Engineer: The target is a DUF1643 domain-containing protein from Verrucomicrobiota, possibly a single domain of it, and the binder is a nanobody.

Target sequence: MMRNDCVFSRDRRYRYTLIHRWDELLNPERGIAWICLNPSTADENQLDPTLRRIRAFSAAWGYGYFVMLNAFAWRATLPADMKRVADPVGPDNDRWIAHWAARVDRVMLGWGEHGAHLGRDRAVLRLLNPANTFCLQRNASTQPKHPLYVAQATPPAPFAFPALEAPPQ

Starting nanobody: QVQLVESGGGLVQPGGRLRLSCAASGFTSSIDAMQWYRQSPGTERELVAAIIMKDGSTDYGDSVKGRFTISRDNAKTTVYLEMNSLKPEDTATYYCSARNDDDDYWGRGTQVTVSS

Where is the site?

Analyst: It spans a helix carrying target P49 and R52, a loop with K145, Y149 and A151, and another loop around L78. Numbering is sequential along each chain and follows no antibody scheme. All structures and effects of substitutions here are inferred from computation, with nothing measured.

Engineer: The starting design is our reference until something betters it. What does D101K in the binder's CDR3 do?

Analyst: It is predicted to impair binding. Binder D101 rests against target N139 and forms a salt bridge with K145. With lysine there, the nanobody has no reliable placement, plausibly because an attractive pair becomes two positive charges. D101 stays.

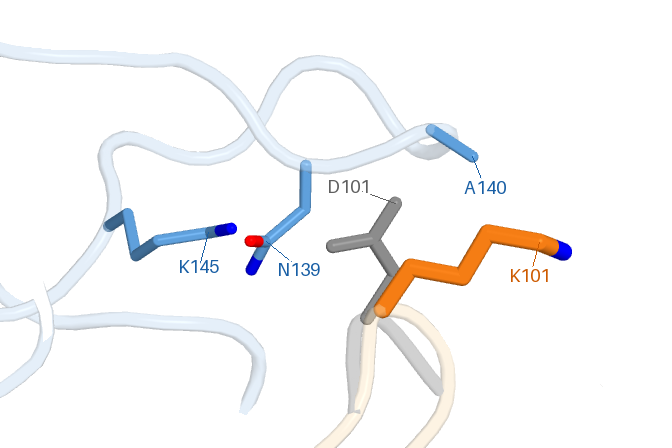
D101K near target N139 and K145, with the old side chain gray, the new one orange and target residues blue. Here and below, any dashes link polar atoms that lie close in one sampled model; only those that persist from model to model count as bonds in the text.

Engineer: How about D32E and A33V in CDR1, with R99L in CDR3?

Analyst: That step is predicted to be damaging, so the reference stands. Binder D32 pairs with target K145, while A33 and R99 lie against target Y149. The variant's position is uncertain, and the three effects cannot be separated.

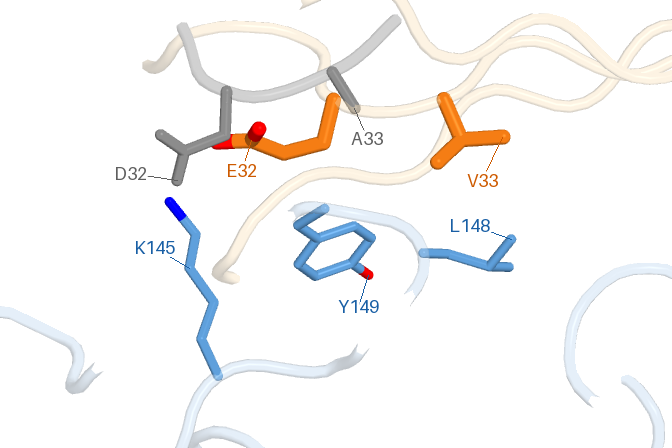
D32E and A33V beside target K145, L148 and Y149.

Engineer: And A33M and R99S, together with D59T in CDR2?

Analyst: These are also predicted to impair binding and are dropped. Two neighbours of target Y149 change again, and threonine removes the charge that pairs binder D59 with target R52. No dependable complex emerges to show which matters.

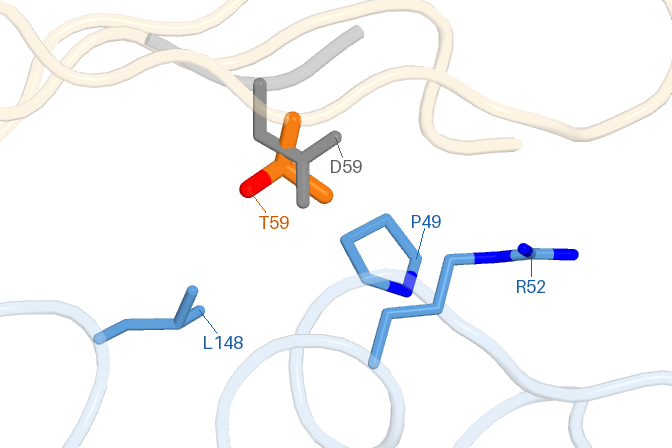
D59T with target P49, R52 and L148.

Engineer: What happens with D59V alone?

Analyst: It is predicted to improve binding and becomes the reference. The aspartate touched target P49 and formed a salt bridge with R52. Valine gives up that bridge, keeps P49 and adds L148, so a nonpolar side chain seems to suit this proline and leucine patch. Binder framework residue E44 also gains a hydrogen bond to target T77.

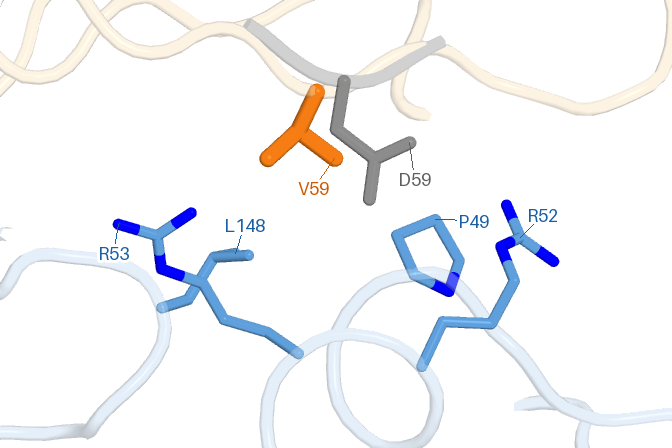
D59V among target P49, R52, R53 and L148.

Engineer: On that background, what of A33D, D55Y and D104Q, one in each CDR?

Analyst: The combination is predicted to be severely damaging and is discarded. In the reference, binder D55 touches target A151 and hydrogen bonds to the backbone of Q152, while binder D104 has no consistent partner. A charge beside target Y149 or a bulky ring at binder position 55 could be responsible, but the variant cannot be placed with confidence.

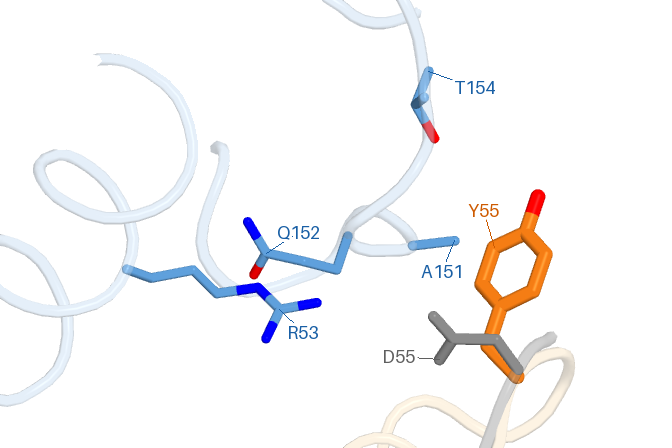
D55Y laid onto the earlier design's pose, near target R53, A151 and Q152.

Engineer: What does R99H do by itself?

Analyst: It is predicted to improve binding greatly, giving a new reference. Arginine both lay against target Y149 and hydrogen bonded to it; histidine keeps only the packing. Elsewhere, binder Y37 and the R45 backbone meet target T77, and binder I52 reaches target R53. Binder Q35 loses its contacts with Y149, and E44 its bond to T77. The compact ring may let the whole nanobody settle differently against the site.

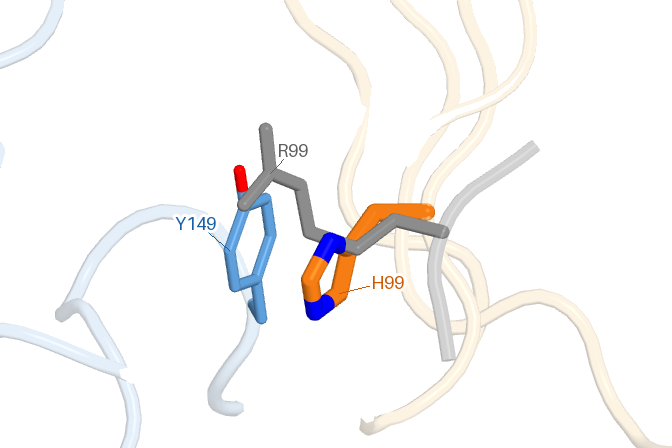
R99H next to target Y149.

Engineer: Next come D32V in CDR1, and I52L and V59D in CDR2. How do they fare?

Analyst: Together they are predicted to be advantageous, and all three enter the reference. Binder V32 stays against target Y149 but gives up the salt bridge to K145. Binder L52 lies along target Y149, V150 and A151, whereas isoleucine touched R53. The restored D59 contacts target P49 and L148 and forms a salt bridge with R53.

Binder Q35 also regains its hydrogen bond to Y149, binder E46 meets target T41, and the binder's Y60 backbone bonds to target R52, while D55 loses its bond to Q152. Aspartate at 59 may work here because it combines valine's packing with a charge pair, although no substitution can take the credit alone.

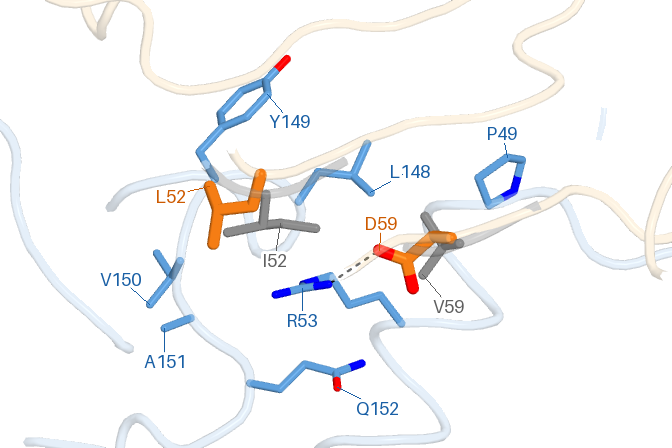
I52L and V59D with target P49, R53, L148, Y149, V150 and A151.

Engineer: What if H99R now brings the arginine back?

Analyst: That is predicted to impair binding sharply, so H99 is kept. Histidine sits against target Y149, and with arginine no convincing arrangement remains. Histidine is thus preferred in two backgrounds, perhaps because it fits beside the tyrosine better than a long, charged chain.

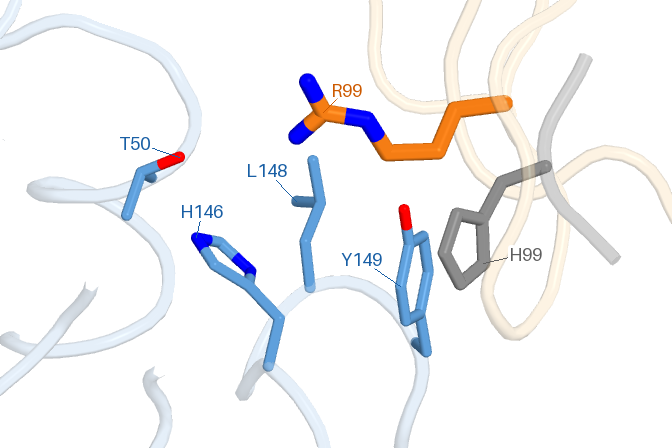
H99R near target T50, H146, L148 and Y149.

Engineer: And D55N in CDR2?

Analyst: This substitution is predicted to be highly damaging, and D55 stays. The aspartate only grazes target A151 and Q152, yet its neutral counterpart leaves the nanobody without a dependable position. Charge may matter, but the contacts do not explain the result.

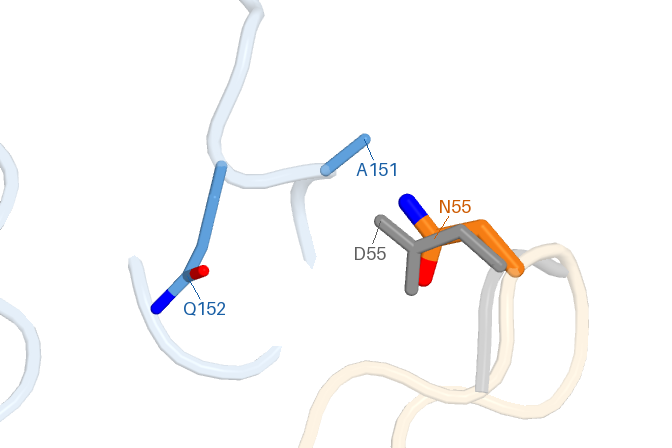
D55N laid onto the earlier design's pose, beside target A151 and Q152.

Engineer: What comes of S57A and D59E in CDR2, plus D101G?

Analyst: They are predicted to impair binding, leaving the reference unchanged. Alanine loses the hydrogen bond from binder S57 to target R53. Glutamate keeps the packing at 59 but moves the salt bridge from target R53 to R52. Glycine loses the bridge to target K145 and merely brushes N139. Binder Q35, E46 and L52 also lose contacts with target Y149, T41 and V150, respectively. The thinner polar network is a likely cause, though no single loss is isolated.

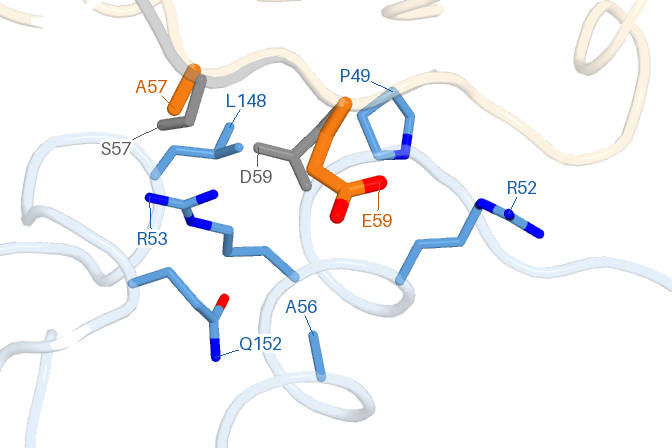
D59E and S57A with target P49, R52, R53 and L148.

Engineer: Suppose D55N and S57A come with H99T?

Analyst: The set is predicted to be very damaging and is not kept. It removes the hydroxyl that bonds to target R53 and the ring that meets Y149, and the resulting complex is uncertain. D55N alone already carries a large penalty, so this says little about the other two.

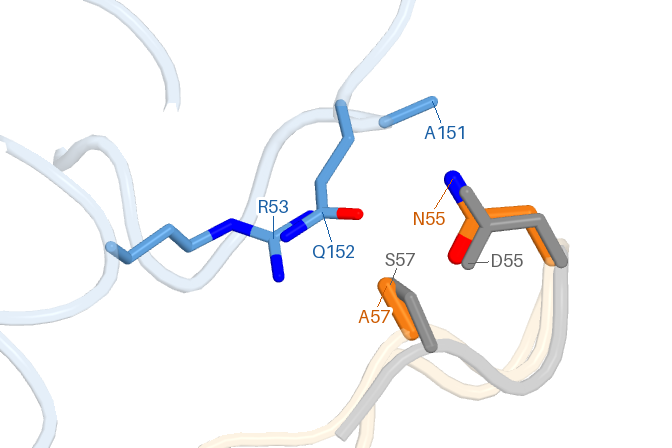
D55N and S57A laid onto the earlier design's pose, near target R53, A151 and Q152.

Engineer: How does the step with L52A, D55G and D103G turn out?

Analyst: It is predicted to impair binding heavily, and the reference holds. Binder L52 covers target Y149 through A151, D55 is at the edge of the interface, and D103 in CDR3 has no stable contact. Alanine may be too short to replace leucine, and glycines may loosen the loops, but there is no trustworthy placement to check.

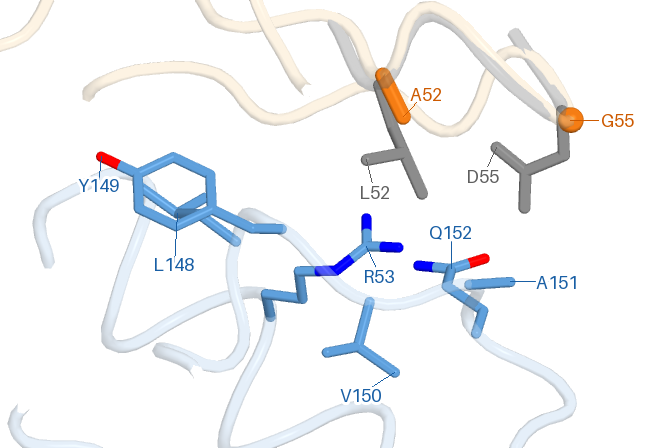
L52A and D55G laid onto the earlier design's pose, by target Y149, V150, A151 and Q152.

Engineer: What about L52I, K54E and H99K?

Analyst: Those are predicted to be strongly damaging, so none is carried forward. Binder K54 in CDR2 has no regular partner, whereas L52 and H99 both touch target Y149. Lysine at 99 might share arginine's difficulty, though the variant's contacts are unresolved and the other substitutions could contribute.

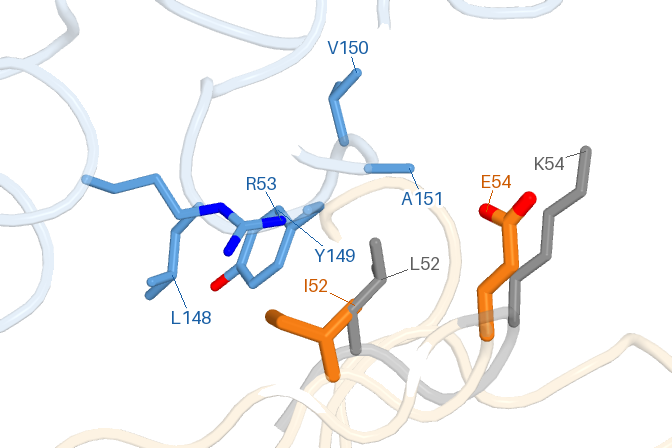
L52I and K54E near target R53, Y149, V150 and A151.

Engineer: And L52G, H99I and D101G?

Analyst: This trio is predicted to impair binding greatly and is set aside. The glycines remove the leucine lying along target Y149 to A151 and the acid paired with K145, while a branched chain replaces histidine's flat ring. No clear binding mode survives, possibly because three contacts with one target loop change at once.

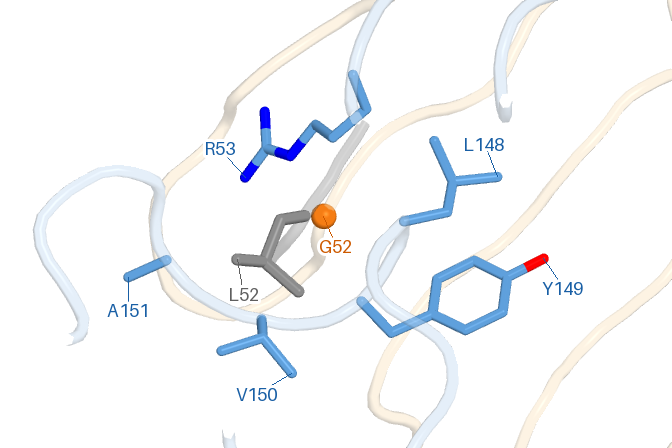
L52G beside target L148, Y149, V150 and A151.

Engineer: What is the effect of Q35V, D55S and D59W?

Analyst: They are predicted to be severely damaging, and the reference is retained. Valine cannot make the hydrogen bond from binder Q35 in CDR1 to target Y149, serine removes the charge at 55, and tryptophan puts bulk where binder D59 pairs with target R53. Without a reliable structure, any of these could be the cause.

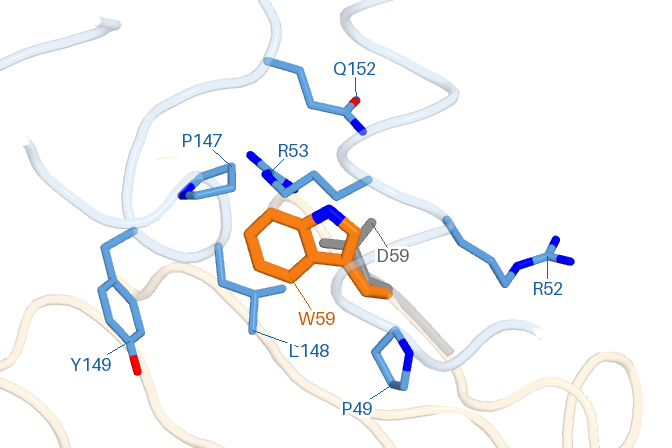
D59W laid onto the earlier design's pose, among target P49, R52, R53 and L148.

Engineer: What does D104N in CDR3 do alone?

Analyst: It is predicted to impair binding by a wide margin, so D104 remains. The aspartate makes only glancing contact with target Y149, and asparagine has no consistent partner. That small local difference does not account for so large an effect.

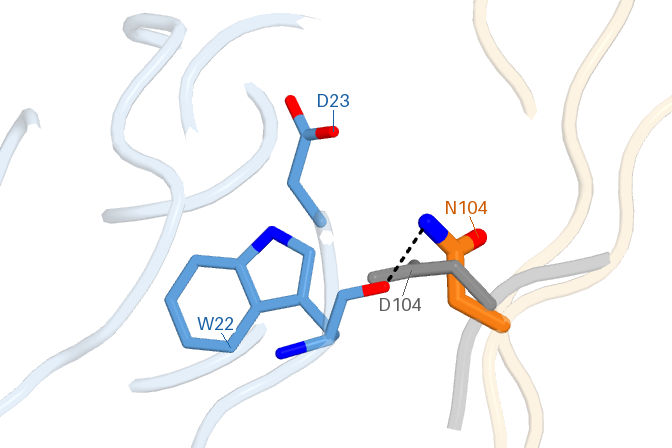
D104N with the old binder laid onto the new pose, showing target W22 and D23.

Engineer: Which design comes out best overall?

Analyst: The reference from the seventh step, which is predicted to bind far better than the start and has a confidently modelled interface. It carries D32V, I52L and R99H, with position 59 back at aspartate.

Its sequence: QVQLVESGGGLVQPGGRLRLSCAASGFTSSIVAMQWYRQSPGTERELVAAILMKDGSTDYGDSVKGRFTISRDNAKTTVYLEMNSLKPEDTATYYCSAHNDDDDYWGRGTQVTVSS

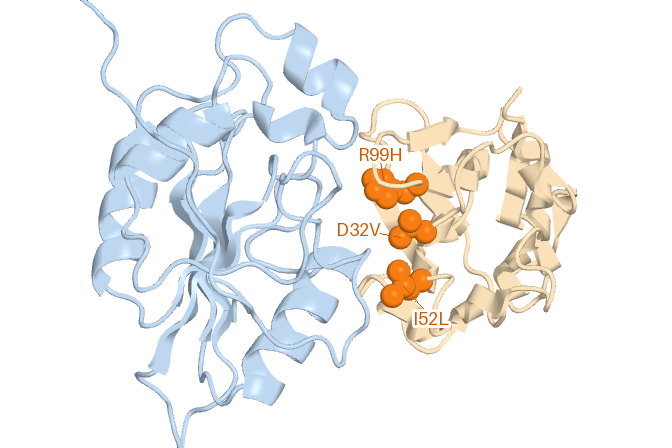
The whole final complex, with the target pale blue, the binder pale orange and side chains that differ from the start as orange spheres.

Engineer: So what does this target want from a binder?

Analyst: The predictions favor surrounding target Y149 with compact or nonpolar side chains, namely binder V32, A33, L52 and H99, plus a hydrogen bond from Q35. Histidine over arginine at 99 is the best supported choice, since V32 and L52 arrive only as part of a group.

Around that centre, they favor acidic and polar partners for the target's positive charges: binder D59 and S57 for R53, D101 for K145, and D62 for R3 and R52. Position 59 also appears to benefit from reaching target P49 and L148, as valine or aspartate can, depending on the background. The binder's framework contributes too, with Y37, R45 and W106 at target T77 and L78, and binder L47 against target P49.

The predictions argue against arginine at binder position 99, lysine at 101, and asparagine in place of D55 or D104, even though those two acids hardly meet the target. Shrinking binder L52 also looks unfavorable, but that evidence comes only from combined substitutions.